Interviewer: The target is an antibiotic biosynthesis monooxygenase from Spongiactinospora: MVTGRIRVLLWYRVPPEAEATLTSGYHAIAEAIAGTPGLLSTELWSYPGDPGAFAVTSEWASREEFERWERSPGHRPATAPLRPYYDPERSVEVIEIASASAGGPAARARTTAG

The starting binder is a nanobody: EVQLVESGGRLVRTGGSLRLSCAASGFTFRNYAMGWFRQAPGKEREVVAAIRLSDGRTWHADFVKGRFTISRDNAKNTVYLQMNSLKPEDTAVYYCAADPFSFSLDDMEYWGQGTQVTVSS

In silico complex, binder last:
Amino acid sequence: MVTGRIRVLLWYRVPPEAEATLTSGYHAIAEAIAGTPGLLSTELWSYPGDPGAFAVTSEWASREEFERWERSPGHRPATAPLRPYYDPERSVEVIEIASASAGGPAARARTTAG
Amino acid sequence: EVQLVESGGRLVRTGGSLRLSCAASGFTFRNYAMGWFRQAPGKEREVVAAIRLSDGRTWHADFVKGRFTISRDNAKNTVYLQMNSLKPEDTAVYYCAADPFSFSLDDMEYWGQGTQVTVSS
Repeated sequence: MVTGRIRVLLWYRVPPEAEATLTSGYHAIAEAIAGTPGLLSTELWSYPGDPGAFAVTSEWASREEFERWERSPGHRPATAPLRPYYDPERSVEVIEIASASAGGPAARARTTAG
Repeated sequence: EVQLVESGGRLVRTGGSLRLSCAASGFTFRNYAMGWFRQAPGKEREVVAAIRLSDGRTWHADFVKGRFTISRDNAKNTVYLQMNSLKPEDTAVYYCAADPFSFSLDDMEYWGQGTQVTVSS
């Protein structure tokens, strides 16, 4: 049984001098969409093996809630800070979370240094 | 450069059918969302239907439910609007539009020139 949750990925390509601008733009987007019905989280992904590639991701409680926001008048202004950097060689990806498990309490590997 | 060219608009009688086409070029077709909008004289432009080309997900406005269907042909870089059971209130200029992120109800990045659909009594 699928969880009903989805993750959406938007891809960006930036030159090195624009990475700080990209990061600031991500935070502006995250702030603008905070509290949107169905939005569970956002993340900015970087790719160490491909330094110019980034993804802004979001997780939604349902596809219907994401699509309602996507079609809303607030969507284009909220995403505007990063539109100059979108990667035209990639599409928006909408991924259904088929199954999920909790990692448990935040157990960490025990350090011997201390 | 991005080009969107609509075709197929014409005069039809109430109850008739019509298929609009939008040929797209200048971008990687499957990476975009595309949609059909319409504007009647003196009215605000409104979204009719939209499709995300990467996965084929579609959306249709309630006022066209069951009558209009958006579709695509990836090999021809073309999006269609099949319009059935046409009514006089469907009379408008129909625009094809495309956007790299979404099919926002507000606006899209690129627009075609429009094609006139007229539905007579």

Numbering each chain sequentially, how does it sit?

Designer: Its CDR3 lays Phe101 against target Leu10 and Tyr86, while its Asp99 and Glu109 pair with target arginines. CDR2 faces the target's helical Glu67 and Glu70, and CDR1 meets the loop around target Ser91. These structures and all binding effects are computed, with no binder made or tested.

Interviewer: What happens with F101W and S104R?

Designer: Binder Phe101 rests against target Leu10, Tyr12, Arg83 and Tyr86, while Ser104 grazes target Glu70. Predicted binding is reduced. No reliable pose emerges, perhaps because the larger side chains crowd the site.

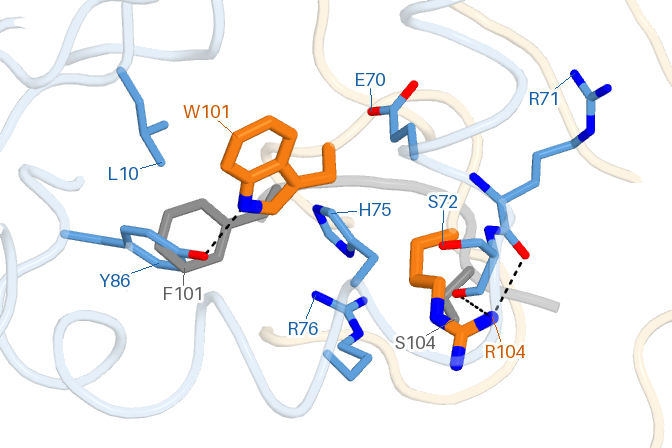
F101W and S104R, old side chains gray and new orange, with target residues including Leu10, Glu70 and Tyr86 blue. Dashes in these pictures mark polar contacts in a single prediction; only those that persist from model to model count as bonds in the text.

Interviewer: And R30N with F103Y?

Designer: Binder Arg30 brushes target Ser91, and Phe103 leans on target Glu70. The pair is predicted to diminish binding. Its placement is uncertain, leaving the cause open.

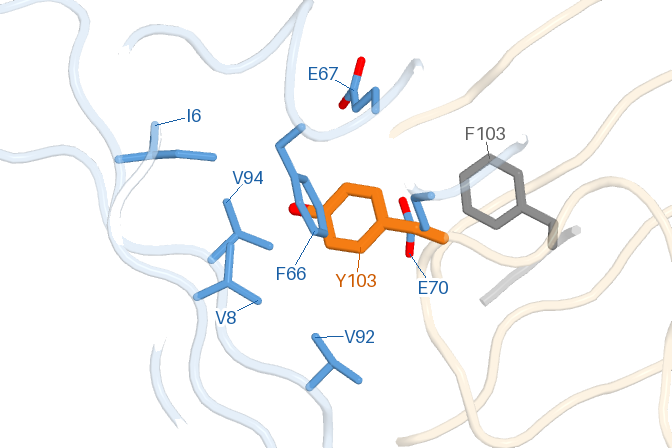
F103Y, overlaid on the parent's pose, near target Phe66 and Glu70.

Interviewer: What about D99R?

Designer: Binder Asp99 forms salt bridges with target Arg76 and Arg83. Predicted binding is reduced, with no dependable pose. Reversing the charge probably turns attraction into repulsion.

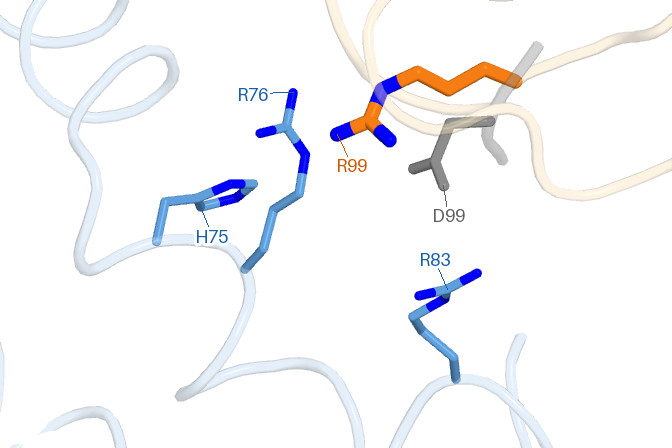
D99R near target His75, Arg76 and Arg83.

Interviewer: How does E109Y fare?

Designer: Binder Glu109 pairs with the same two arginines. Tyrosine is predicted to diminish binding. The pose is unresolved, but a neutral ring cannot form those salt bridges, which may explain the loss.

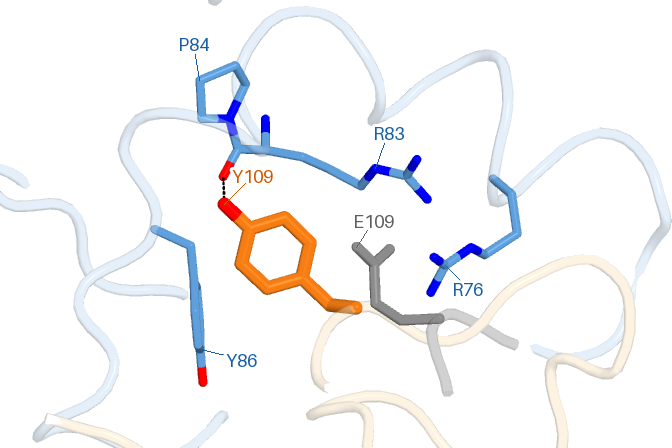
E109Y near target Arg76, Arg83 and Tyr86.

Interviewer: And R52K with D55L?

Designer: Binder Arg52 bridges to target Glu70, close to the like charge of target Arg63; Asp55 has no consistent partner. Predicted binding is reduced, without a trustworthy pose. Lysine's shorter reach or the lost acid could be responsible.

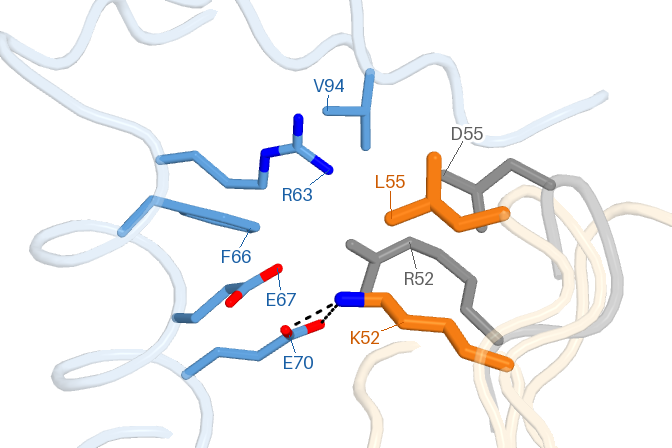
R52K and D55L near target Arg63, Glu67 and Glu70.

Interviewer: What do R57W and D99Q do?

Designer: Binder Arg57 pairs with target Glu67 near Arg63, and Asp99 with target Arg76 and Arg83. This step is predicted to diminish binding. No clear pose forms, plausibly because both substitutions remove paired charges.

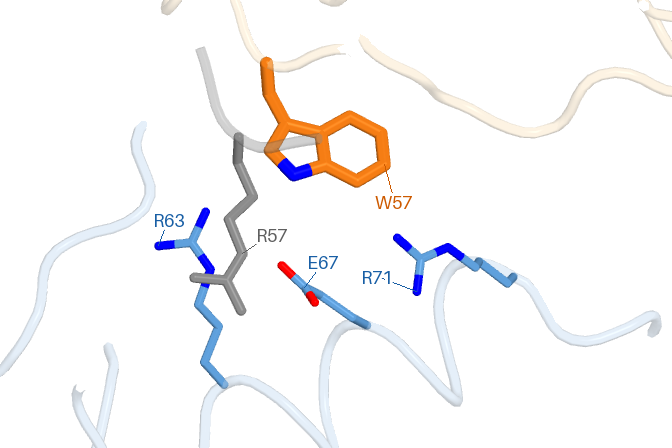
R57W near target Arg63, Glu67 and Arg71.

Interviewer: What about F103M?

Designer: Binder Phe103 lies against target Glu70. Predicted binding is improved, so this becomes the parent, the design that further steps build on. Met103 hydrogen-bonds through its backbone to Glu70, and binder Asn31 gains a hydrogen bond to the target's Glu89 backbone. A flexible side chain may let CDR3 settle more comfortably.

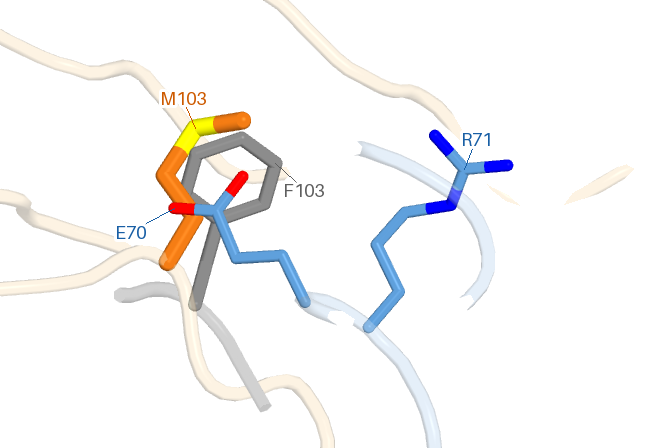
F103M near target Glu70 and Arg71.

Interviewer: And N31L with S102F?

Designer: Binder Asn31 hydrogen-bonds to the target backbone at Pro88 and Glu89 and touches Arg90 and Ser91; Ser102 meets target Glu70. The pair is predicted to boost binding and is carried forward. Leu31 lies along target Glu89 to Ser91, while Phe102 reaches target Leu10, Phe66, Glu70, His75 and Val92. Binder Phe101 trades target Arg83 for Ser91 and Val92, and binder Arg52 adds a bridge to target Glu67. Covering a largely hydrophobic patch probably helps, though neither substitution is assessed alone.

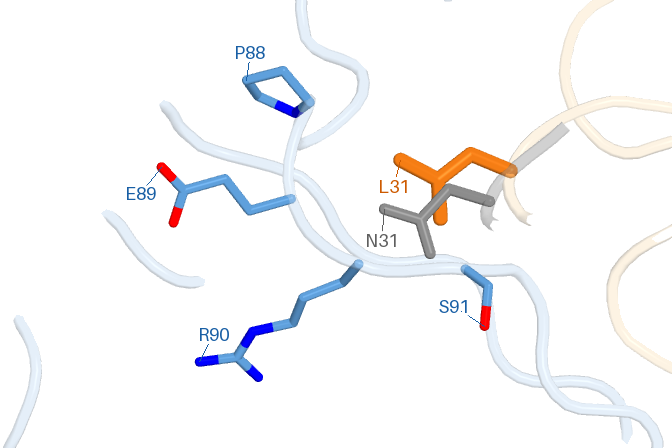
N31L near target Pro88, Glu89, Arg90 and Ser91.

Interviewer: How do R57Y and M103L compare?

Designer: Binder Arg57 touches target Arg63 and bridges to Glu67; Met103 contacts target Glu70. Predicted binding is reduced. Tyr57 hydrogen-bonds to target Glu67 and Arg71, and Leu103 keeps methionine's contacts. However, the parent's salt bridge from binder Asp55 to target Arg63 disappears, which may contribute.

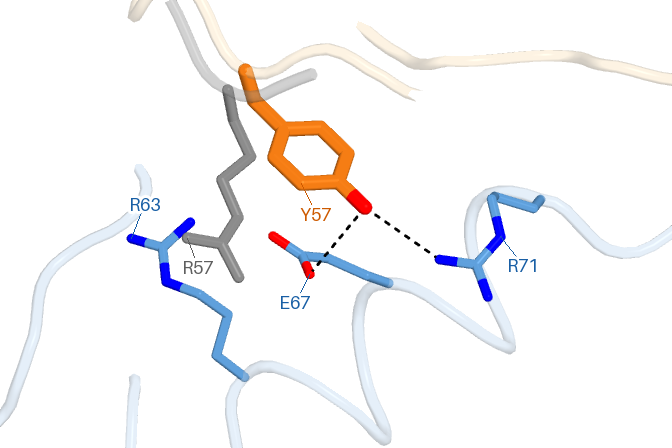
R57Y near target Arg63, Glu67 and Arg71.

Interviewer: What of F101I with D106N?

Designer: Binder Phe101 covers target Leu10, Tyr86, Ser91 and Val92; Asp106 touches target Pro73. Together the substitutions are predicted to diminish binding. Asn106 keeps its contact, but Ile101 loses Leu10 and Ser91 while gaining target Arg83, and two CDR2 salt bridges go. Isoleucine may lack the ring's reach.

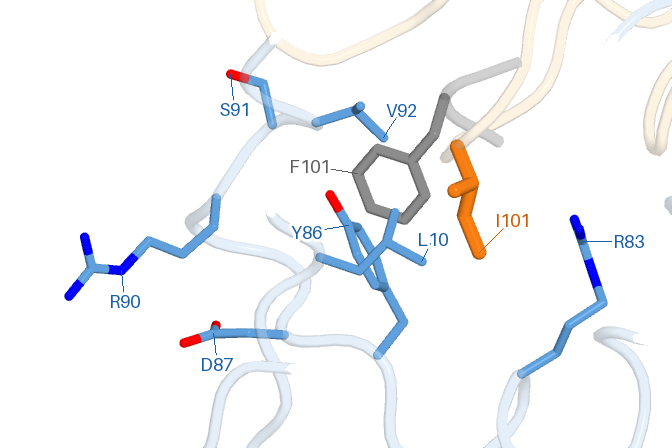
F101I near target Leu10, Arg83, Tyr86 and Val92.

Interviewer: And M108R?

Designer: Binder Met108 only skims target Arg76. Predicted binding is sharply reduced, with no reliable pose. So slight a contact explains little, though a positive charge might disturb the neighboring CDR3 acids or repel Arg76.

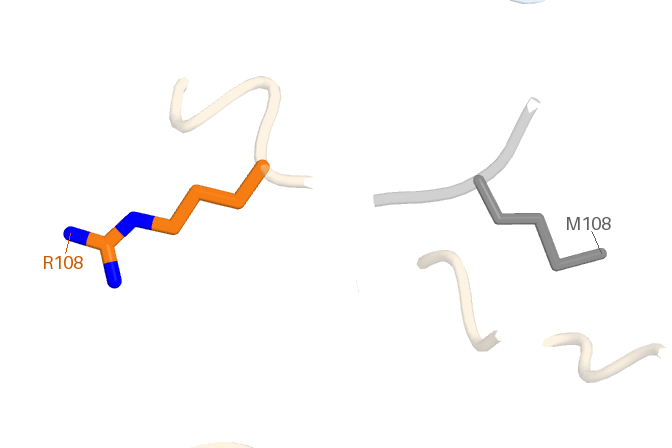
M108R, overlaid on the parent's pose, with no target residue close enough to draw.

Interviewer: What follows from R57S and F102M?

Designer: Binder Arg57 contacts target Arg63 and Glu67, and Phe102 covers the hydrophobic patch. Here predicted binding is reduced. Ser57 hydrogen-bonds to Arg63, and Met102 keeps the ring's partners and adds target Trp69, but binder Phe101 loses target Ser91 and Val92. Methionine may support that neighboring ring less well.

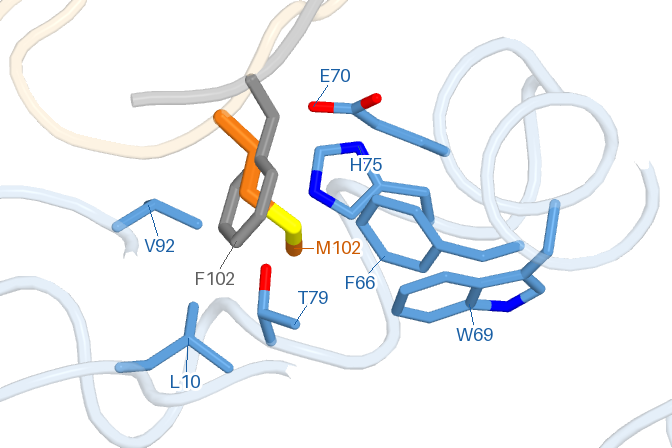
F102M near target Leu10, Phe66, Trp69 and His75.

Interviewer: And R30Q with F102V?

Designer: Binder Arg30 now hydrogen-bonds to the target's Glu89 backbone, while Phe102 occupies the patch. This step is predicted to diminish binding greatly. The pose is uncertain; valine may be too short for the patch, and losing Arg30 could also matter.

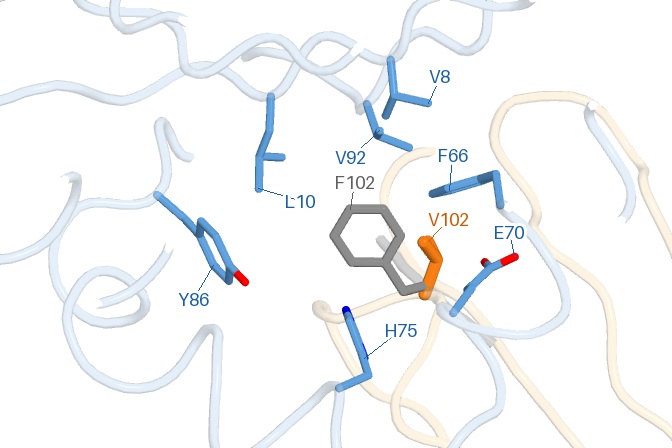
F102V, overlaid on the parent's pose, near target Leu10, Phe66 and Val92.

Interviewer: What does S104Y do?

Designer: Binder Ser104 sits against target Arg76. Predicted binding is reduced. Tyr104 touches target His75 and Arg76 and hydrogen-bonds to Thr79, but binder Arg52 and Asp55 lose their bridges to target Glu67 and Arg63. The bulky ring may gain local contacts by shifting the binder at CDR2's expense.

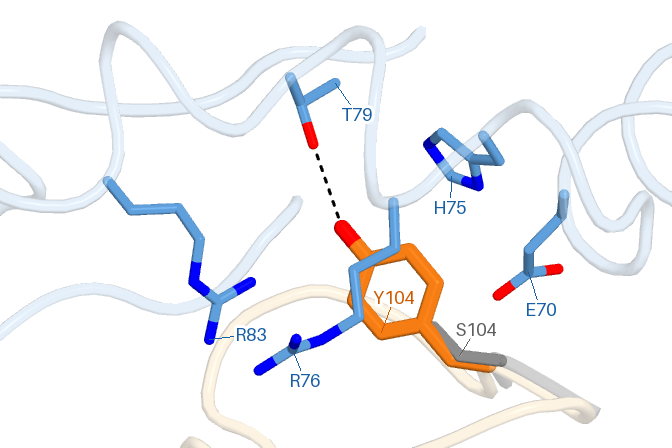
S104Y near target His75, Arg76 and Thr79.

Interviewer: How about R52Y with R57E?

Designer: Both binder arginines pair with target Glu67, and Arg52 also with target Glu70. Predicted binding is greatly reduced, with no settled pose. Removing both positive charges and adding an acid probably suits these glutamates poorly.

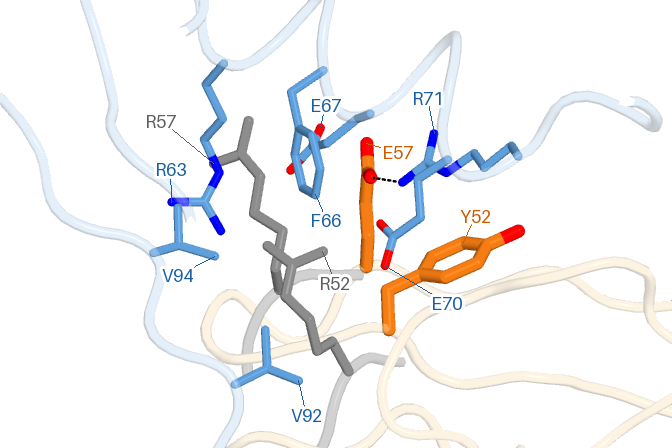
R52Y and R57E near target Arg63, Glu67 and Glu70.

Interviewer: And R52L with W59Y?

Designer: Binder Arg52 holds those glutamates, and Trp59 rests on target Arg71. The pair is predicted to diminish binding severely, and cannot be placed reliably. Losing the salt bridges is a plausible cause, though the smaller ring may contribute.

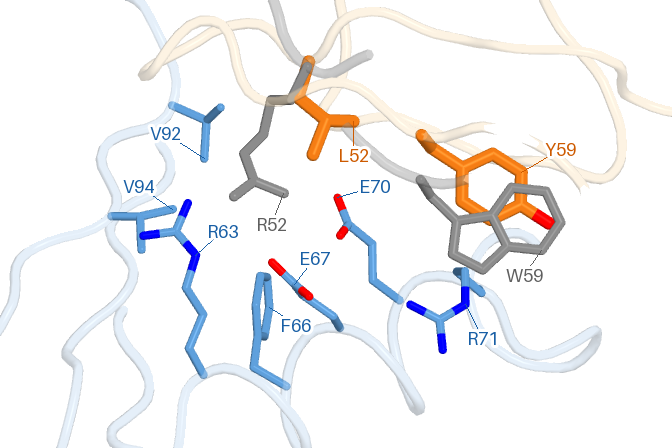
R52L and W59Y near target Glu67, Glu70 and Arg71.

Interviewer: What about R57S with M108Y?

Designer: Binder Arg57 bridges to target Glu67 but also presses against the positive Arg63; Met108 grazes target Arg76. Predicted binding is improved, making this the parent. Ser57 hydrogen-bonds to Arg63, Tyr108 hardly reaches Arg76, and binder Ser104 loses contact with it. Serine may relieve repulsion, but it also appears in the unfavorable pairing with F102M, so neither substitution earns the credit alone.

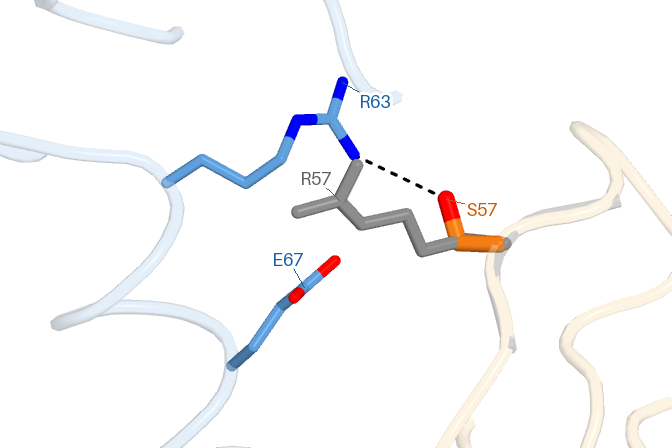
R57S near target Arg63 and Glu67.

Interviewer: And P100Q?

Designer: Binder Pro100 lies against target Tyr86. Glutamine is predicted to diminish binding. It keeps that contact, but binder Glu109 loses its bridge to target Arg83. Proline's rigidity may help hold CDR3 in shape.

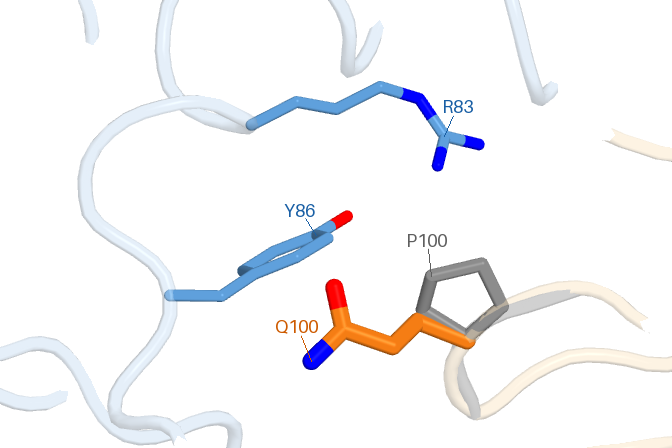
P100Q near target Arg83 and Tyr86.

Interviewer: Which design is best overall?

Designer: The one carrying N31L, R57S, S102F, F103M and M108Y. Its interface is modelled with confidence, and predicted binding is greatly improved over the start: EVQLVESGGRLVRTGGSLRLSCAASGFTFRLYAMGWFRQAPGKEREVVAAIRLSDGSTWHADFVKGRFTISRDNAKNTVYLQMNSLKPEDTAVYYCAADPFFMSLDDYEYWGQGTQVTVSS

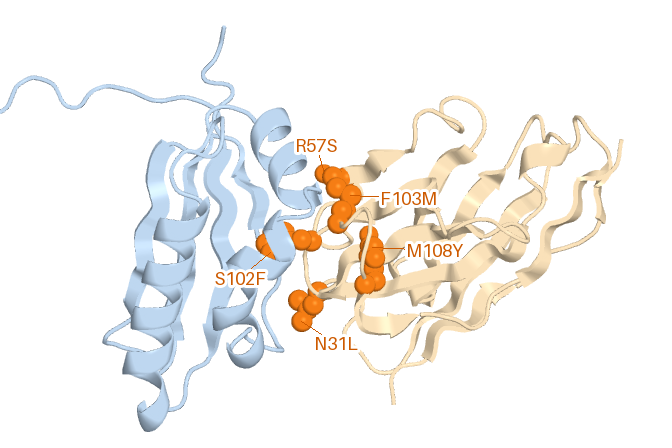
The final complex, target pale blue and binder pale orange, with side chains that differ from the start as orange spheres.

Interviewer: What does this target want from a binder?

Designer: The predictions favor phenylalanines at binder positions 101 and 102, covering target Leu10, Phe66, Tyr86 and Val92, flanked by the binder's rigid Pro100 and flexible Met103. Around that core they favor matched charges: binder Asp99, Asp107 and Glu109 facing target Arg76 and Arg83, binder Arg52 facing target Glu67 and Glu70, and binder Asp55 facing target Arg63. The binder's Leu31, Ser57 and Tyr108 are supported only in combination.

They disfavor removing the acids at binder positions 99 and 109, or placing arginine at 108 or bulk at 104. Judging from paired substitutions, they also disfavor replacing Arg52 or either central phenylalanine.